Our starting design was an antibody Fv modeled against an acyl carrier protein from Gammaproteobacteria. Both the complexes and the binding outcomes drawn from them were computed, not measured.

The target: MNDTTIIEQPTIEEIQTETKKLLAKRLSITESEVDLNKTFTGYGLDSIDAITLIGDLEDQYDIELPSTLLWDFNNINEMAEYVANNFKDLTL

The starting design: VH: QVQLVQSGAEVKKPGSSVKVSCKSSGGTFDDDGISWVRQAPGQGLDWMGGILPGFDLIAYAQKFQGRVTISADIFSNTAYMELNSLTSEDTAVYFCARVNREDGQSSMDVWGQGTTVTVSS VL: QSALTQPPAVSGTPGQRVTISCSGSDSNINLYGVNWYQQFPGTAPKLLIYSNNKRPSVVPDRFSGSKSGTSASLAISGLQSEDEAEYYCAARDFADDAWVFGGGTQLTVL

Structure prediction before any mutation:
């Protein structure tokens, strides 16, 4: 039997929640300490952290994101909104 | 309130390199992006690449890949673009521009004055 | 060939409404939208429109932008002689992981 994984289009809230989990784990803080509107730069992420976060999101949702995604979006809210609204186009 | 001031004009010989600086003031250099855009005489705008200084994340236009090096020094709030193996086709005005990343935008909303680079033998 | 296609020139008379088109693709305008820049001779470009249709506060409301799929348009109503300039559309491009500019449109006010 072929195993076909279907990735349903996530909501903005689902992407926010997953990104909070990933960021909290990387920073060794609790999810409640993650502010959806704080800039990614403000968390003190380095370039390896940024690439890893993008890769984790790509794997989670089976999508392709540019390596410079954080170039275009400043915080979790903005990124989640973009990914949710454009999900079909990102599964190319 | 953000201002970008670039280094002065350069005259170069073919085969040499040029390094243009772009000093930022009045903003949050760590949170902004810096793009490099050139314009040959009578021609349009040509994006060369850019950097997010806070992440040291760099992107290059494919046309310039291998010839351009972009960097930033967050201590001095200065971005740099170095272009090597110059030819006469590299004669242009080189601009730096602040990339505003607020509210989901990715826009070049503040520009430096431009640096004229002339490549002639 | 620019990844974004603009007409090389448009013209109008004072008081008219003119439009400048910008044609892109699924990998740029459709996915990321468009910005517009105004450039006078001998000066740096100036941001005119961002995120398809938003204006910086210093830009008059007679400048407006729109996007439909892979195409975008800049409209200038109440055309004035000081609007004579070069206009560029610009977009992020997913396939090239880059920003791209249109070839530019020279606006002449007759």
């Amino acid at each position: 039997m072929n195993d076909t994984t279907i990735i349903e289009q996530p909501t903005i809230e689902e992407i926010q929640t997953e990104t909070k989990k990933l960021l909290a784990k990387r920073l060794s803080i609790t999810e409640s300490e993650v502010d959806l509107n704080k800039t990614f730069t403000g968390y003190g992420l380095d370039s390896i952290d940024a690439i890893t976060l993008i890769g984790d999101l790509e794997d989670q949702y089976d999508i392709e994101l540019p390596s410079t995604l954080l170039w275009d979006f400043n915080n979790i809210n903005e990124m989640a909104e973009y990914v949710a609204n454009n999900f079909k186009d990102l599964t190319l | 309130q953000v201002q970008l001031v670039q280094s002065g004009a350069e005259v170069k010989k073919p085969g040499s390199s040029v390094k243009v600086s772009c000093k930022s003031s009045g903003g949050t250099f760590d949170d902004d992006g810096i793009s490099w855009v050139r314009q040959a005489p009578g021609q349009g705008l040509d994006w060369m690449g850019g950097i997010l200084p806070g992440f040291d994340l760099i992107a290059y236009a494919q046309k310039f890949q291998g010839r351009v090096t972009i960097s930033a020094d967050i201590f001095s709030n200065t971005a740099y673009m170095e272009l090597n193996s110059l030819t006469s086709e590299d004669t242009a005005v080189y601009f730096c521009a602040r990339v505003n990343r607020e509210d989901g935008q990715s826009s070049m909303d503040v520009w430096g004055q431009g640096t004229t680079v002339t490549v002639s033998s | 060939q620019s990844a974004l296609t603009q007409p090389p020139a448009v013209s109008g008379t004072p008081g008219q409404r003119v439009t400048i088109s910008c044609s892109g693709s699924d990998s740029n305008i459709n996915l990321y939208g468009v910005n517009w820049y105004q450039q006078f001779p001998g000066t740096a470009p100036k941001l005119l429109i961002y995120s398809n249709n938003k204006r910086p506060s210093v830009v008059p409301d007679r400048f407006s932008g729109s996007k439909s799929g892979t195409s975008a348009s800049l409209a200038i109503s109440g055309l004035q002689s000081e609007d004579e300039a070069e206009y560029y559309c610009a977009a992020r491009d997913f396939a090239d992981d880059a920003w791209v500019f249109g070839g530019g449109t020279q606006l002449t006010v007759l």

I'll mark antibody residues HC or LC, for heavy or light chain, numbered sequentially along each. Residues without a prefix belong to the target.

HC F55, in CDR-H2, sat against F40, T41, L45, A50 and L70, while HC L52 touched W71. From CDR-H3, HC R101 hydrogen-bonded to N74 and the backbone of L70, W71 and F73. LC R92 formed a salt bridge with D72, and LC D97 hydrogen-bonded to S67 and T68.

## Mutant 1

HC L52A/LC Y32Q ranked level with the start, which remained the current lead. The original side chains had rested on W71 and Y82, respectively. The mutant gave no reliable pose, so contacts could not explain the tie.

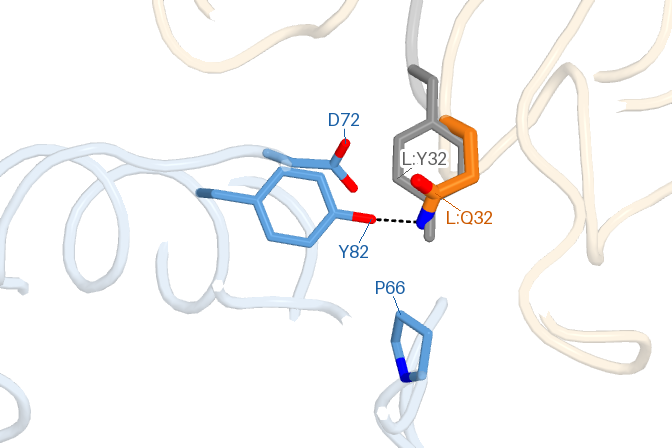
LC Y32Q near P66, D72 and Y82, with the old side chain gray, the new one orange and the target's residues blue. Each close-up shows one of several predicted models, with close polar atoms joined by dashes; the text goes by what most predictions agree on, which may be fewer bonds.

## Mutant 2

LC Y32R/F94M ranked far higher and became the current lead. In CDR-L1, arginine kept the tyrosine's contact with Y82 and added a salt bridge to D72. In CDR-L3, phenylalanine had lain along E64, L65 and P66, whereas methionine reached P66, L69 and Y82. Charge pairing and a flexible nonpolar chain both plausibly helped, but neither was tested alone.

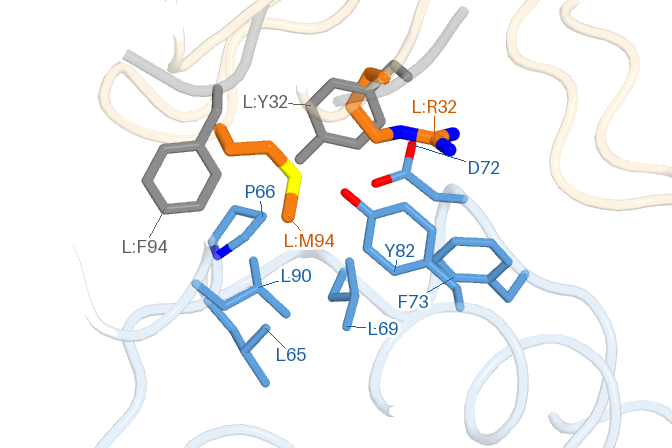
LC Y32R/F94M among target residues including P66, L69, D72 and Y82.

## Mutant 3

With HC L57Y/LC R32S, the design ranked lower. Tyrosine traded the leucine's packing on I51 and T68 for S47 and W71, and hydrogen-bonded to S67. Serine held no lasting contact, giving up Y82 and the D72 salt bridge. That loss may have outweighed anything the tyrosine offered.

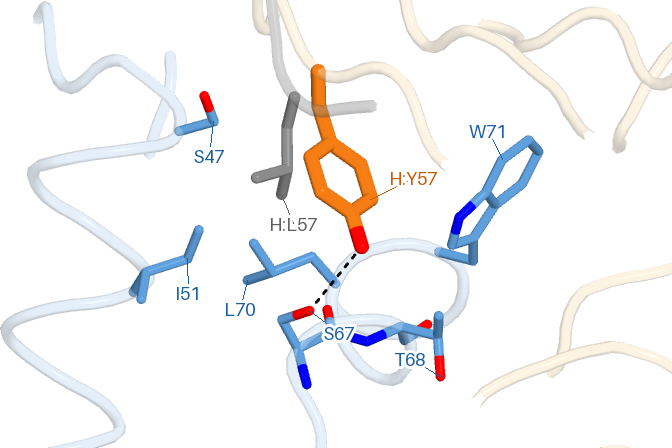
HC L57Y beside S47, I51, S67, T68 and W71.

## Mutant 4

HC Q105N left the ranking essentially unchanged, so the current lead stayed. Both amides merely grazed D72, which suggested that shortening this CDR-H3 side chain mattered little.

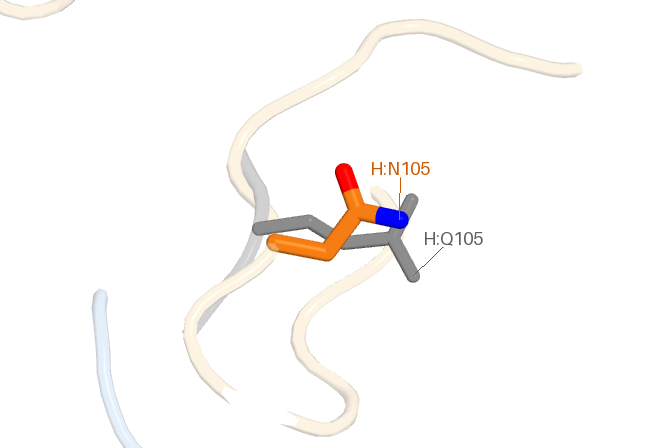
HC Q105N, with no target residue near enough to draw.

## Mutant 5

Next came HC D30G/R101H/LC D97S, which ranked lower. Histidine kept hydrogen bonds to N74 and the W71 backbone but lost the arginine's bonds to L70 and F73. Serine dropped the aspartate's bond to T68, and HC position 30 only brushed T41 either way. The shorter side chains probably left the polar network incomplete.

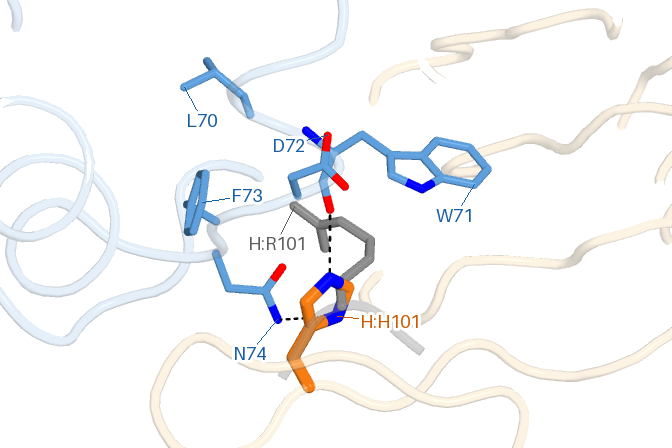
HC R101H alongside L70, W71, F73 and N74.

## Mutant 6

LC D26E/L31Y/R92F ranked far lower and had no trustworthy pose. In the current lead, LC D26 made no steady contact, LC L31 lay against D89 and L90, and LC R92 bonded to T68 and D72. Phenylalanine cannot supply that hydrogen bond or salt bridge, a likely cost, though the other edits may have contributed.

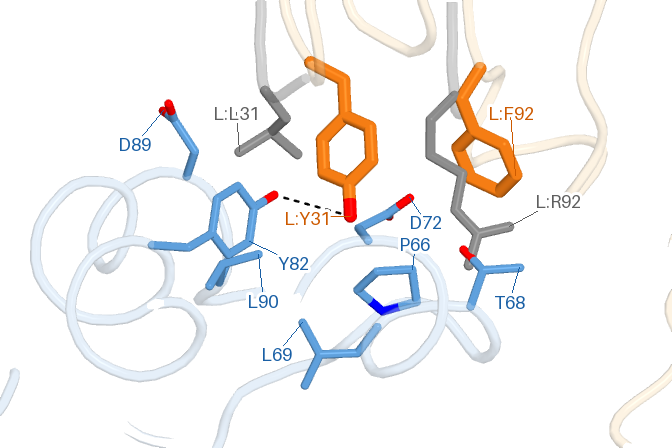
LC L31Y/R92F near T68, D72, Y82, D89 and L90.

## Mutant 7

The single edit HC F55I ranked higher and was carried forward. Isoleucine kept F40, T41, L45 and a backbone hydrogen bond with S47, let go of A50 and L70, and picked up D46. I would infer that a compact, branched side chain fitted this largely nonpolar patch better than a ring, even without reaching as far.

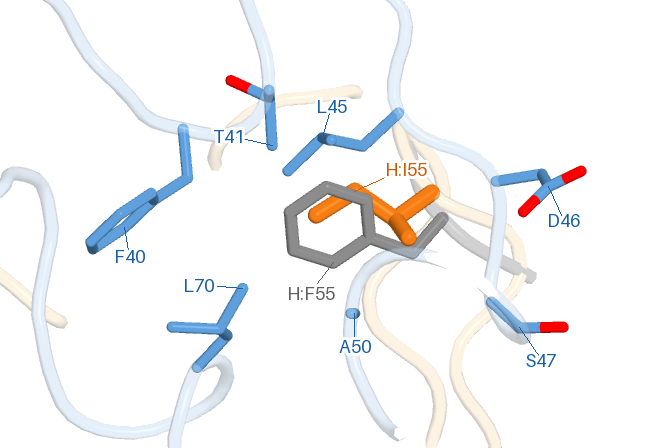
HC F55I amid F40, T41, L45, D46, S47, A50 and L70.

## Mutant 8

HC G50R/I58V/LC D97L fell far below the current lead, with no dependable pose. HC G50 and HC I58 had only skimmed W71 and T68, while LC D97 had hydrogen-bonded to S67 and T68. Leucine's side chain cannot make those bonds, and an arginine in place of glycine may have crowded W71.

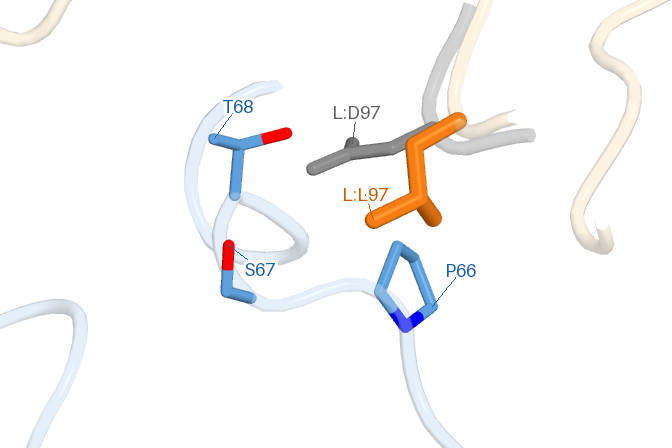
LC D97L, overlaid on the earlier design's pose, beside P66, S67 and T68.

## Mutant 9

For HC I51M/A59G/LC L31I, the ranking was far lower. Both HC positions stayed marginal to the interface. The LC isoleucine kept N86, D89 and L90, but packed against Y82 where leucine had made a backbone hydrogen bond. Elsewhere, HC I55 lost F40 and LC M94 lost L69. These modest shifts did not clearly account for so large a drop.

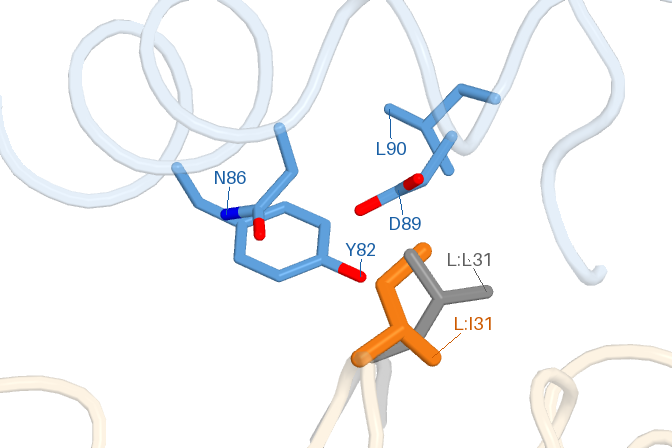
LC L31I next to Y82, N86, D89 and L90.

## Mutant 10

HC G104Y ranked about even with the current lead and was not kept. Glycine had hardly met the target, whereas tyrosine lay against F73 and E78 and hydrogen-bonded to E81. Meanwhile, LC L31 lost its bond to Y82 and LC M94 lost L69, so gains and losses may have canceled.

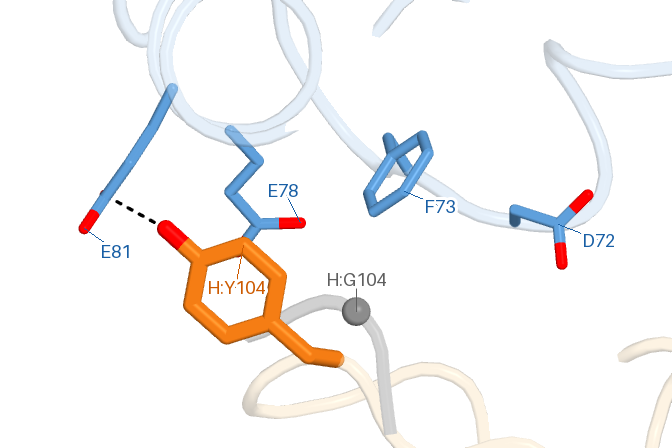
HC G104Y with D72, F73, E78 and E81.

## Mutant 11

HC L52I/LC N30G/R32M ranked far lower. Isoleucine held W71 but lost the leucine's contact with T41, and glycine gave up a faint touch on D89. Methionine still lay against D72 and Y82, but without a salt bridge. Like the earlier serine, it hinted that charge mattered at LC position 32, though neither edit came alone.

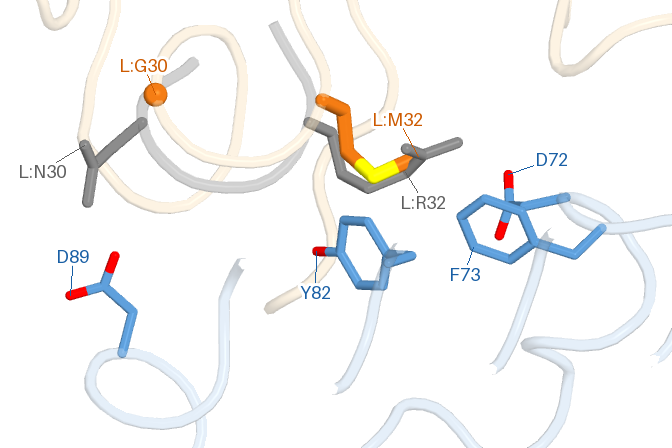
LC N30G/R32M near D72, F73, Y82 and D89.

## Mutant 12

A far lower ranking followed HC L52P/LC N30Q. Glutamine gained a hydrogen bond to D89, which asparagine had scarcely reached. Proline kept W71 but lost T41, as did HC D31 and HC I55, and the latter also left F40. Proline's constrained backbone may have shifted CDR-H2 off that patch.

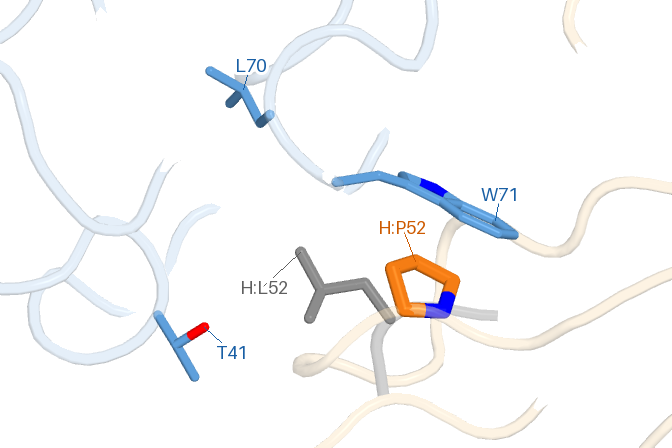
HC L52P beside T41, L70 and W71.

## Mutant 13

HC G33I/I58T/G104Y ranked higher and took over as the current lead. In CDR-H1, isoleucine packed against W71, which glycine had barely reached, and HC W47 and HC A59 joined it there. Threonine, like the isoleucine it replaced, stayed peripheral. Tyrosine again met F73, E78 and E81. Since that edit alone had been neutral, the gain probably needed one or both of the others, perhaps through tighter enclosure of W71.

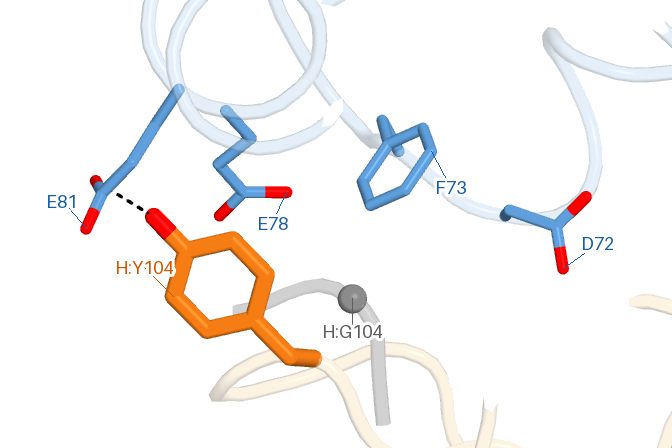
HC G104Y shown against D72, F73, E78 and E81.

## Mutant 14

HC L52Y/I55M/A59D ranked far lower, and its pose was too uncertain to read. HC L52 and HC A59 had flanked W71, while HC I55 had covered the F40 patch. A bulky ring and a negative charge may have suited the space around W71 poorly, but the methionine's part was unknown.

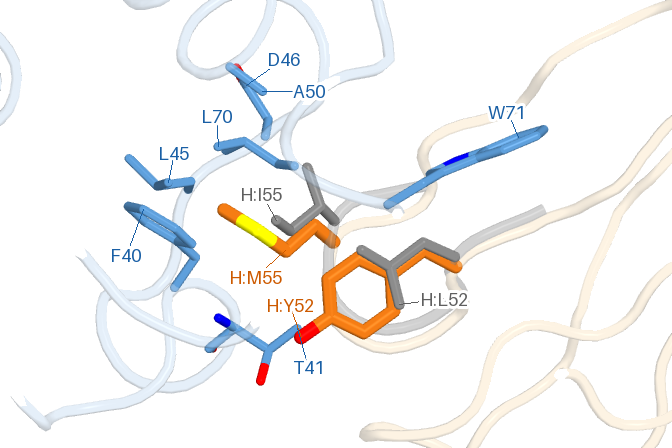
HC L52Y/I55M, superimposed on the earlier design's pose, near F40, T41, L45 and W71.

## Mutant 15

HC G50D/L57I/R101Q also ranked far lower, without a credible pose. HC G50 had sat at the edge of W71, and HC L57 had touched S47, I51, T68 and W71. Glutamine, like the earlier histidine, probably could not reproduce the arginine's spread of bonds from L70 to N74. Aspartate near W71 was another possible cost.

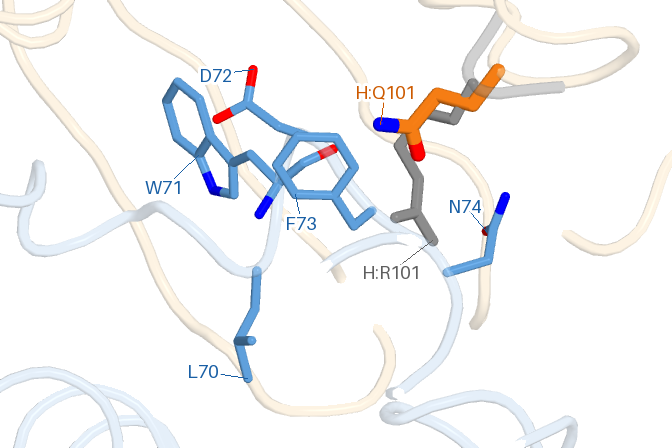
HC R101Q, placed on the earlier design's pose, with L70, W71, F73 and N74.

## Mutant 16

The reversal HC I55F ranked far lower. Phenylalanine regained A50 and L70 but lost D46 and the backbone bond with S47. HC L52 also left T41, and LC D97 lost P66 and its bond to the S67 backbone. Isoleucine had now outranked phenylalanine in two backgrounds, perhaps because the ring disturbed how the surrounding loops sat.

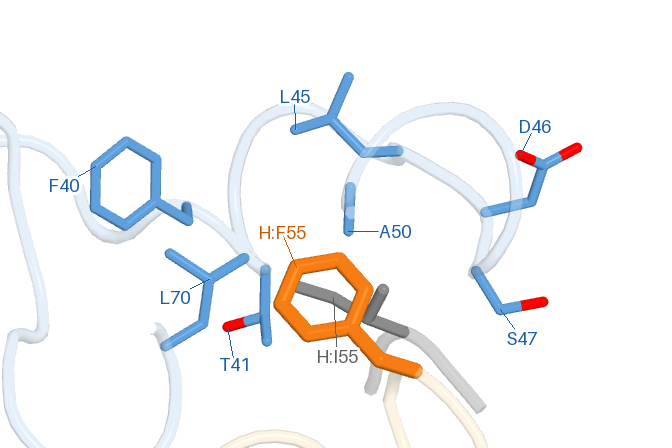
HC I55F among F40, T41, L45, D46, S47, A50 and L70.

## Mutant 17

With HC D30S/L57R/Y104I, the design dropped far below the current lead. HC position 30 still only grazed T41. Arginine kept I51, T68 and W71 and bonded to S67, but lost S47 and the leucine's backbone bond to W71. Isoleucine retained F73 without the tyrosine's E78 and E81. Packing by HC W47 on W71 and HC I55 on F40 also disappeared, so the damage was probably spread out.

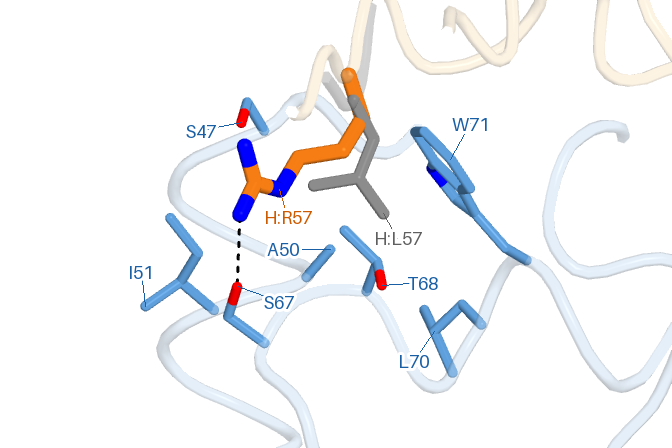
HC L57R near S47, I51, S67, T68 and W71.

## What this target wants

The best design was mutant 13, carrying HC G33I/F55I/I58T/G104Y and LC Y32R/F94M. It ranked far higher than the start, with a confidently predicted interface.

Its sequence: VH: QVQLVQSGAEVKKPGSSVKVSCKSSGGTFDDDIISWVRQAPGQGLDWMGGILPGIDLTAYAQKFQGRVTISADIFSNTAYMELNSLTSEDTAVYFCARVNREDYQSSMDVWGQGTTVTVSS VL: QSALTQPPAVSGTPGQRVTISCSGSDSNINLRGVNWYQQFPGTAPKLLIYSNNKRPSVVPDRFSGSKSGTSASLAISGLQSEDEAEYYCAARDMADDAWVFGGGTQLTVL

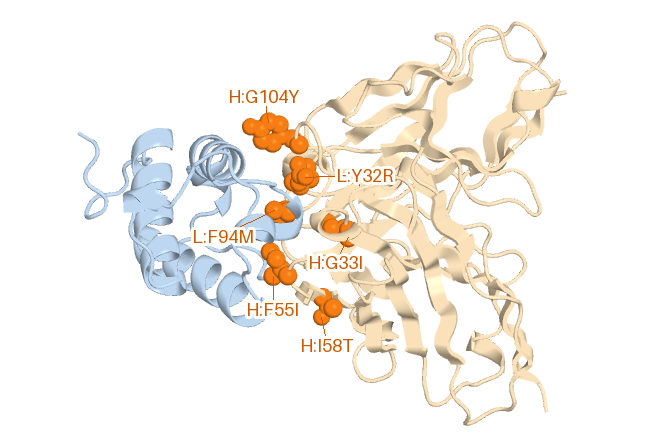
The whole final complex, with the target pale blue, the binder pale orange and side chains that differ from the start as orange spheres.

So what did the predictions favor? They favored nonpolar side chains around W71, supplied by HC I33, HC W47, HC L52, HC L57, HC A59 and LC W99. At the F40, T41 and L45 patch, they preferred isoleucine to phenylalanine at HC position 55, the clearest result from single edits. LC M94 provided flexible packing against P66 and Y82.

The favored polar contacts were arginines at LC positions 32 and 92 for D72, HC R101 for N74 and the neighboring backbone, and LC D97 for S67 and T68. HC Y104 reached F73 and E81, but brought no gain alone.

The predictions argued against removing those charged side chains, putting charge beside W71 at HC positions 50, 57 or 59, or replacing HC L52 with isoleucine, proline or tyrosine. Those warnings came from combined edits, so they apply less firmly to any one position.